# Reading a minibinder's interface with the protease Prp

A phenylalanine sits on a loop at the edge of a largely helical site on Prp, the ribosomal processing cysteine protease of Acidaminococcus. Here an 88-residue minibinder is varied against that site. Every structure and binding effect below is a prediction, since none of these binders has been made or measured.

Target sequence: MIAVDIYYNRHGRIRRYRVSGHAEYNPEGFDEVCYAVSLNTQVAANGLNEVLHRKVDYSIDQEDGSLAVRLVDEPDAKTDAVLKTMVCGLRHLQKTYSQDYLMIKEHRR

Starting binder: MTLEEFAKELEEKFDKEDVKKIKKMGQEMADEFKKEFDDDDDDDEEDEEVKELIEGHNLAMAAIIFAGSDKEEMKEIGDIALEFFKKN

Backbone model:
Amino acid sequence: MIAVDIYYNRHGRIRRYRVSGHAEYNPEGFDEVCYAVSLNTQVAANGLNEVLHRKVDYSIDQEDGSLAVRLVDEPDAKTDAVLKTMVCGLRHLQKTYSQDYLMIKEHRR
Amino acid sequence: MTLEEFAKELEEKFDKEDVKKIKKMGQEMADEFKKEFDDDDDDDEEDEEVKELIEGHNLAMAAIIFAGSDKEEMKEIGDIALEFFKKN
């Protein structure tokens, strides 16, 4: 199972997300679920950094190997539109492949 | 790559009926965004750059879902999508 954790700031805008685990949708070959999730989250990060020119911090969590993506500065309406588009993409993937392979967790303050 | 060039690349990979379905799914994602996330129709209507970015994102994800289990097709779509987001 892949877990994607979405973290909101006090204004309801997304400030970071984390991708962990493996779908194991096809354990013996190409895992289309892992690929689709990876593309969705990578496209979002590129949209933030390469198109909107915002500072994005990428890191690997040393304890579980998960990928964390974080906006260095405060989110705004443009970054939030991009990241919420990514969340909608995750929901469509979850509908397509089921909740057995992809879990979306939201963390609000 | 521009959004128009990205859409053209997809039209070369899929027949015209599939392209219609892919575009329809991309629009459904955009409509769900508006329903699910609080309003934001304060008319600051969005920057055109942001609009194109969102549309390209939704189009990429619709195409990936449509490719399904075809590894080479998914990877080709992924490479095209990443190129669009690198040079916009």

Each mutant is built from and compared with the reference, the best design so far, which is initially the starting binder. Replacements always refer to the binder.

## E32Y + M61F

What happens when helices 2 and 4 each gain an aromatic ring?

Result: Predicted affinity decreases sharply. Binder Y32 rests on target C88 and R91 but gives up the glutamate's salt bridge to target K95. Binder F61 keeps the methionine's partners, target N40 and L93, and adds A36 and G89. The lost charge pair or a crowded ring could be responsible.

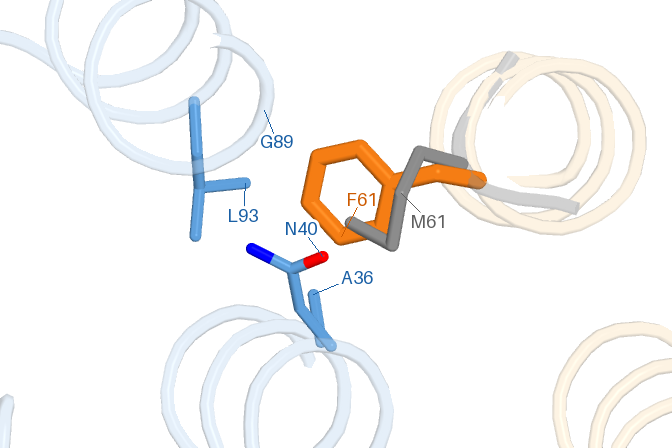
M61F beside target A36, N40, G89 and L93, with the old side chain gray, the new one orange and target residues blue. Throughout, dashed lines are the polar contacts of just the one model drawn; the text counts only contacts that most of the models share.

## F37L + M74A + L82R

How does the binder fare with two smaller side chains and a new arginine?

Result: The mutant ranks about level with the reference and is not kept. Binder L37 loses the phenylalanine's hold on target K84 and C88, while A74 keeps target F30 and Y35 but loses target E32. Binder R82 still lies against target L39 and hydrogen-bonds to Y35 and Q42, and binder A81 also reaches L39. These gains may offset the losses.

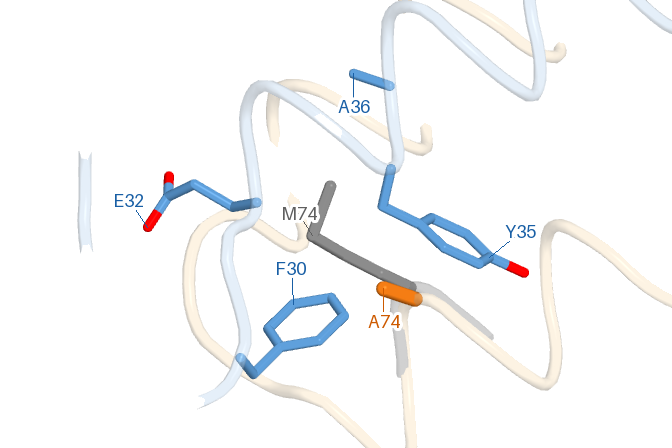
M74A with target F30, E32, Y35 and A36.

## D47Y + I54L + S69V

What follows from two less polar loop residues and a leucine in helix 4?

Result: The combination is computed to be strongly unfavorable, and the binder cannot be placed reliably. In the reference, binder D47 forms a salt bridge with target K78, I54 touches target A81, and S69 only grazes target E32. Tyrosine cannot supply that negative charge, which is one possible cause.

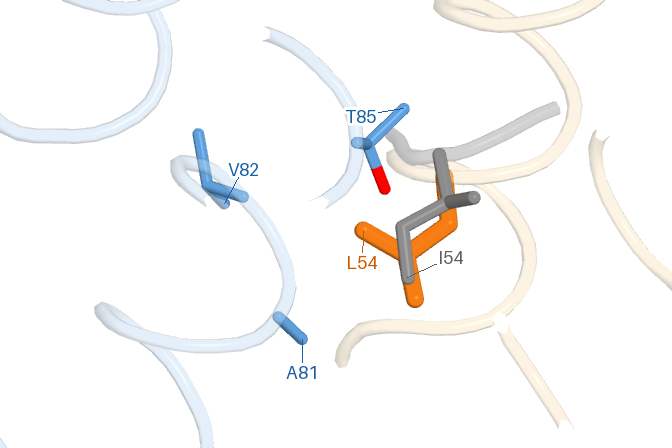
I54L with target A81, V82 and T85.

## F33W + I54L

How does the same leucine do alongside a larger ring in helix 2?

Result: Predicted affinity is essentially unchanged, so the reference stays. Binder W33 covers target A81, K84, T85 and C88 as phenylalanine does, adding hydrogen bonds to T85 and the A81 backbone. Binder L54 touches target V82 as well as A81. Its tolerance here suggests that I54L alone does not explain the previous loss.

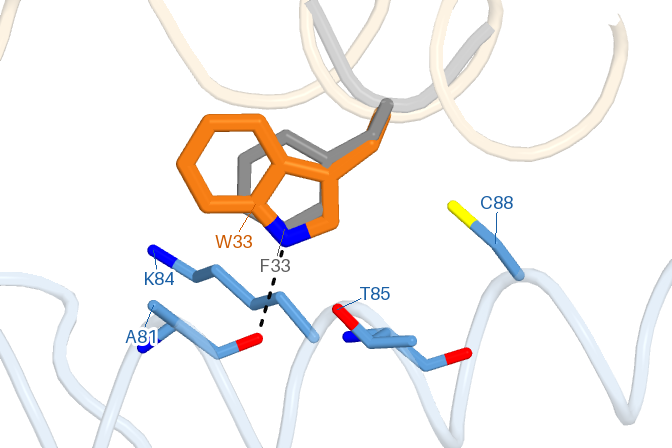
F33W with target A81, K84, T85 and C88.

## K71Q + D79E + A81Y

What do three replacements along helix 5 do?

Result: This mutant is inferior by the score. Binder Q71 still meets target F30, and E79 remains marginal to target Y35. Binder Y81 packs on target L39 and V43, where alanine hardly reaches V43. Elsewhere, binder I65 gains target H92 and T96, and binder H57 exchanges packing on target A44 for N40. The ring may shift the fit, but the contacts offer no clear explanation.

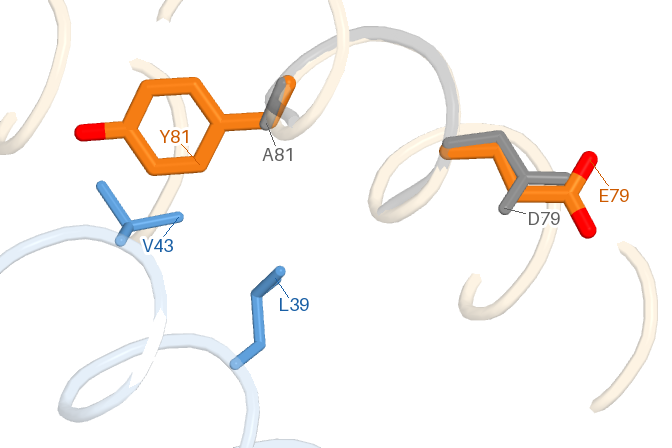
A81Y and D79E with target L39 and V43.

## F37Y + K75E

What comes of a hydroxyl in helix 2 and a charge reversal in helix 5?

Result: The pair is predicted to be harmless, with no gain to carry forward. Binder Y37 keeps target K84 but loses C88, and E75 keeps target Y35 but loses F30. Neither lost contact seems essential.

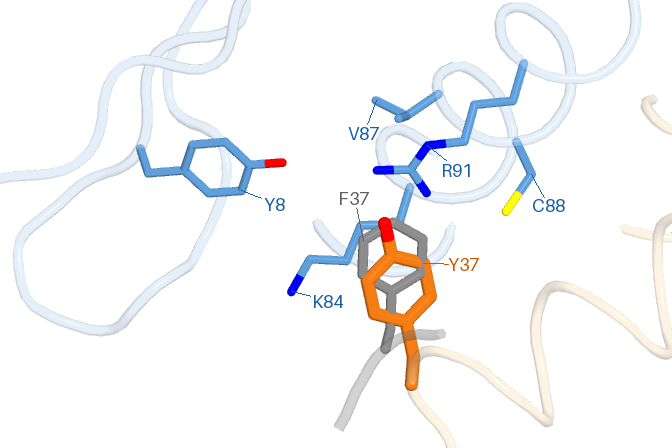
F37Y with target Y8, K84, V87, C88 and R91.

## E49Y + M74H + F85H

How do a tyrosine in helix 4 and two histidines in helix 5 compare?

Result: They rank far worse, and no dependable binding arrangement emerges. In the reference, binder E49 lies on target V51, M74 on target F30, E32 and Y35, and F85 on target V43. Polar histidines may suit these packing roles poorly, though no single replacement can be blamed.

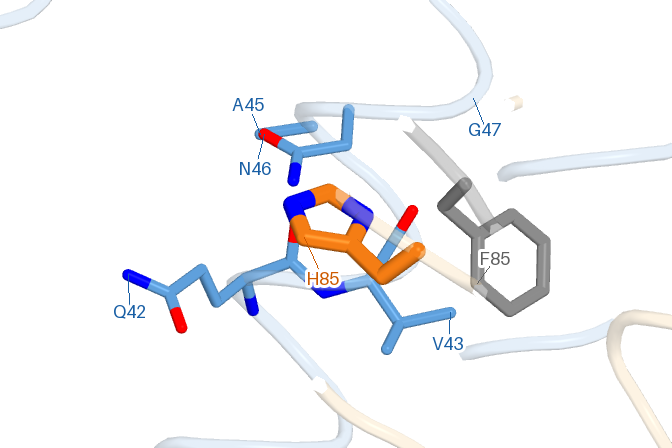
F85H, drawn on the reference's pose, with target Q42, V43, A45, N46 and G47.

## D47I + H57N + M61Y

What if one loop residue and two helix 4 residues change together?

Result: The set is predicted to be very harmful, leaving the binder's position uncertain. It removes binder D47's charge pairing with target K78 and shortens H57, which hydrogen-bonds to target N40 amid V43, A44, T85 and M86. It also puts a ring where flexible M61 meets target N40 and L93. Both D47 replacements and both rings at 61 accompany large losses, though always with other changes.

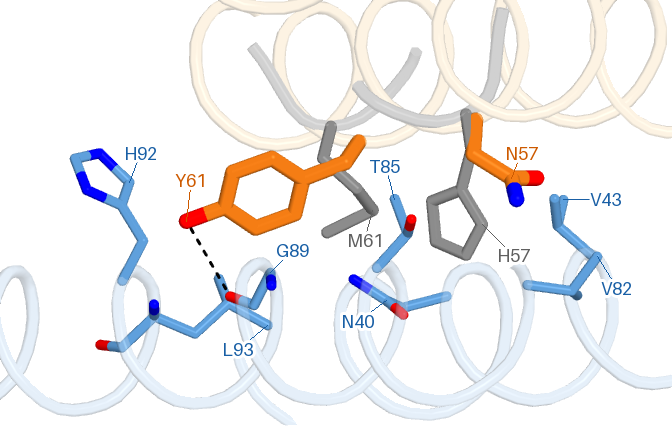
M61Y and H57N with target N40, V43, V82, T85, G89, H92 and L93.

## F33R + K71E

What is the effect of an arginine in helix 2 and a glutamate in helix 5?

Result: Predicted affinity increases, and this mutant becomes the reference. Binder R33 packs on target K84, T85 and C88, presumably through its long carbon chain, but lacks the phenylalanine's contact with A81. Binder E71 touches target F30 just as lysine does. These contacts do not account for the gain, and the credit belongs to the pair.

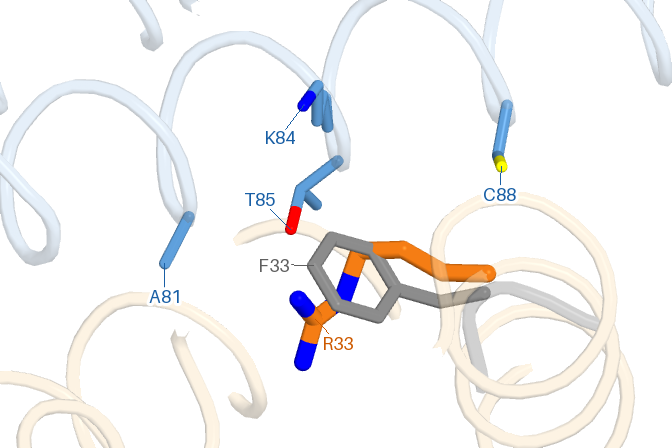
F33R with target A81, K84, T85 and C88.

## F37Y + D41S

How does tyrosine 37 behave with a serine in helix 3?

Result: The ranking hardly moves, and neither replacement is kept. Binder F37 now touches target K84 and V87, whereas Y37 touches K84 and C88 and hydrogen-bonds to R91. Binder S41 removes a negative charge close to target D80 and makes no lasting contact. Both changes look chemically sensible, yet they bring no predicted benefit.

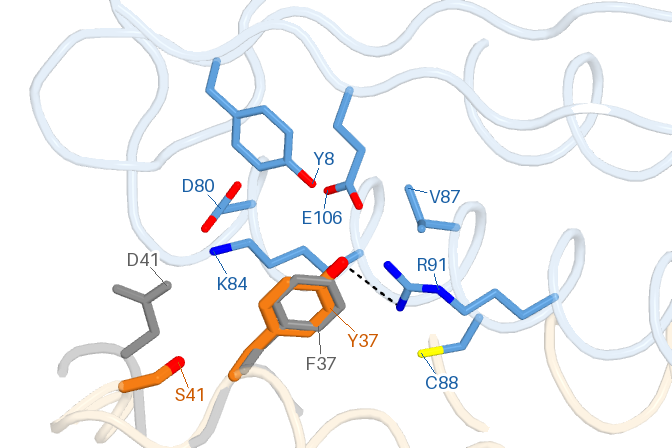
F37Y and D41S with target Y8, D80, K84, V87, C88, R91 and E106.

## M25L + E32D + E46L

What happens with two new leucines and a shorter acid?

Result: The mutant is superior by the score and takes over as the reference. Binder L25 only brushes target H92, where methionine has no stable partner. Binder D32 preserves the glutamate's hydrogen bond to H92 without its packing. In the loop, binder L46 settles on target K78 and A81, while E46 has no regular contact. Binder E45 also gains target A77, and I54 gains target V82. The added nonpolar packing plausibly helps, but no mutant isolates it.

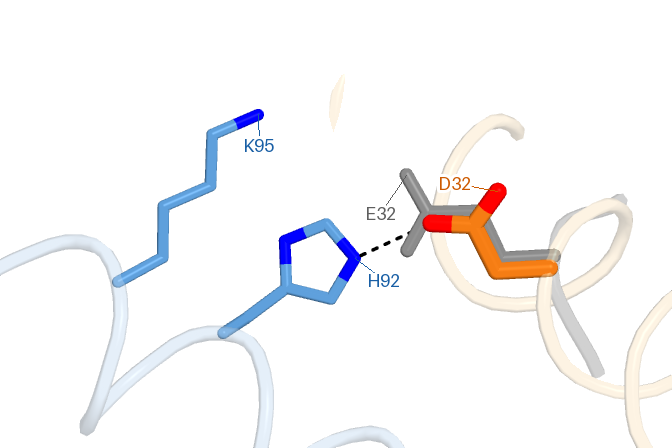
E32D with target H92 and K95.

## D44V + K75E

How does a valine in helix 3 combine with glutamate 75?

Result: The pair is computed to be neutral and is left behind. Binder position 44 makes no persistent target contact as either residue. Binder E75 again retains target Y35 and lets go of F30, suggesting that a positive charge is unnecessary here.

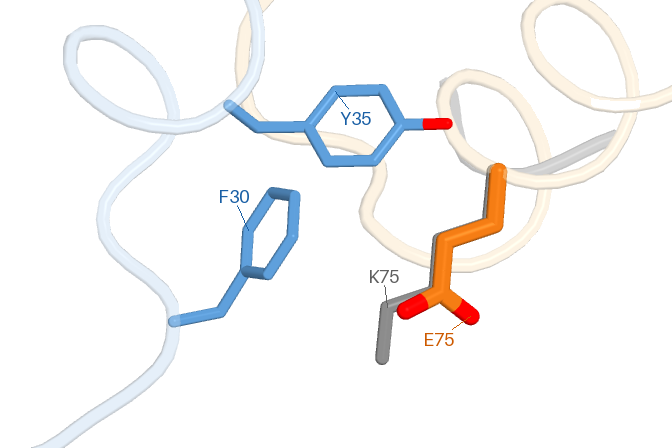
K75E with target F30 and Y35.

## F37M + M74L

What follows from exchanging hydrophobic residues in helices 2 and 5?

Result: Predicted affinity holds steady, as does the reference. Binder F37 covers target Y8, K84, V87 and C88, while M37 moves to D80 and A81, and several other contacts rearrange. Binder L74 retains target F30, E32 and Y35 and adds a backbone hydrogen bond to Y35. Both positions appear to accept alternative packing.

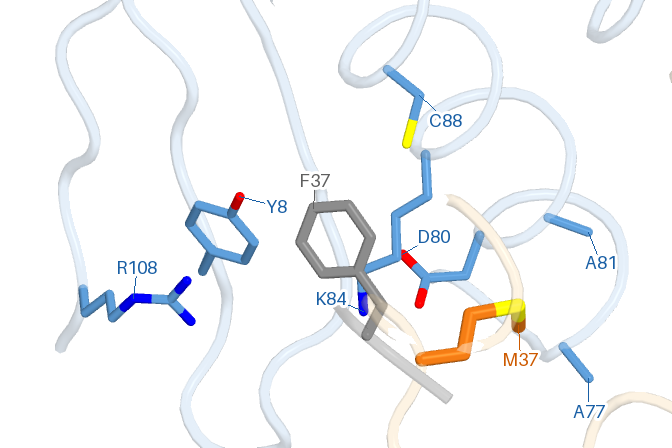
F37M with target Y8, A77, D80, A81, K84, C88 and R108.

## R33Q + M74R + F85E

How do a glutamine in helix 2 and two charges in helix 5 fare?

Result: The combination is computed to be unfavorable. Binder Q33 keeps the arginine's packing and hydrogen-bonds to target T85 and the A81 backbone. Binder R74 keeps the methionine's partners, adding a salt bridge to target E32 and hydrogen bonds that include one to Y97. Binder E85 stays on target V43 and reaches N46 and the G47 backbone, while binder L53 loses target L52. Stripping water from the new charges may cost more than their bonds repay.

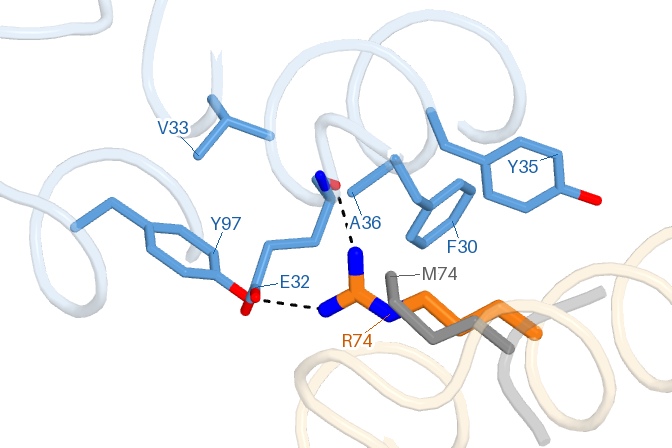
M74R with target F30, E32, V33, Y35, A36 and Y97.

## H57Q + K86R

What do a glutamine in helix 4 and an arginine near the C-terminus change?

Result: The mutant ranks alongside the reference without replacing it. Binder Q57 gives up the histidine's bond to target N40 and its packing on V43, A44 and M86. It keeps target T85, packs on V82 and bonds to the V82 backbone, which may compensate. Binder R86, like lysine, scarcely reaches target E50.

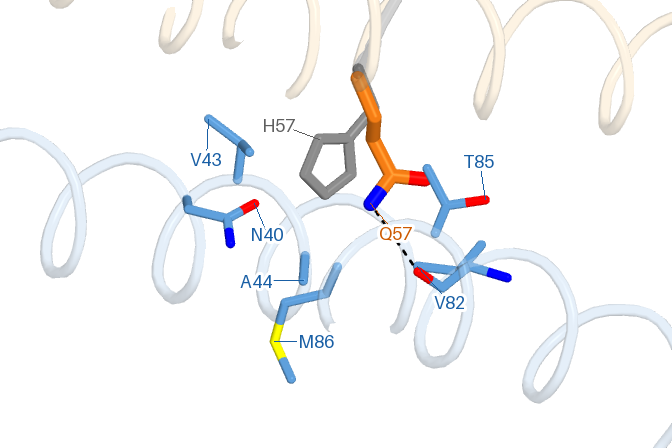
H57Q with target N40, V43, A44, V82, T85 and M86.

## N58H + M74F

What happens when helices 4 and 5 each receive a ring?

Result: Predicted affinity decreases. Binder H58 packs on target T85 and C88, where asparagine only skims T85, and F74 retains target F30, E32 and Y35. Binder R33 gains hydrogen bonds to target T85 and the A81 backbone, but binder L53 loses target L52 and I54 loses target V82. The added bulk may unsettle helix 4.

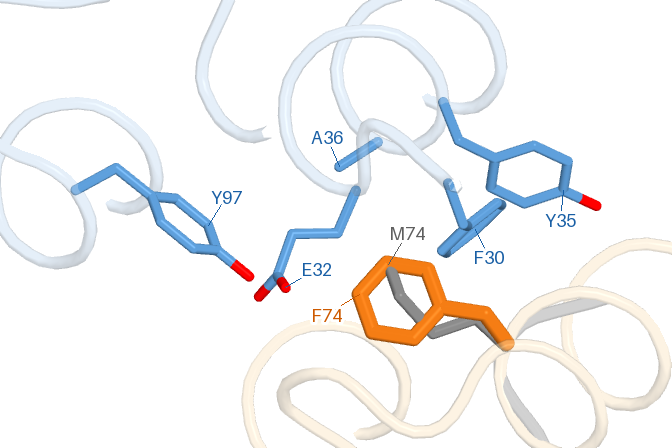
M74F with target F30, E32, Y35, A36 and Y97.

## The resulting design

The best design carries M25L + E32D + F33R + E46L + K71E. It ranks better than the start, and its interface is predicted with confidence.

Final binder: MTLEEFAKELEEKFDKEDVKKIKKLGQEMADDRKKEFDDDDDDDELDEEVKELIEGHNLAMAAIIFAGSDEEEMKEIGDIALEFFKKN

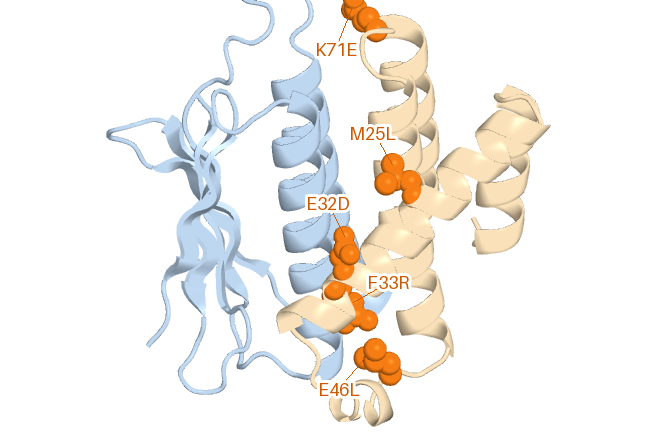
The final complex, with the target pale blue, the binder pale orange and side chains that differ from the start as orange spheres.

## What this target wants

The predictions favor a mostly hydrophobic helix 4. Binder L53 and I54 cover the area around target V82, while M61, I64 and I65 meet the surface formed by target A36, L39, N40, H92 and L93. Binder position 57 accommodates a hydrogen-bonding histidine or glutamine. In helix 5, methionine, leucine or alanine at 74 suits target F30 and Y35, and F85 covers target V43.

Around this core, the favored design pairs binder D47 with target K78, E36 with target R91, and D32 with target H92. It also has a leucine at 46 against target K78 and A81, and R33 together with E71. Binder positions 37 and 75 appear permissive.

The predictions argue against losing the acid at binder 47, placing rings at 61, putting rings or arginine at 74, and making 85 polar. Each warning is an inference from combined replacements. Extra contacts alone are a poor guide, since several mutants gain them and still rank worse.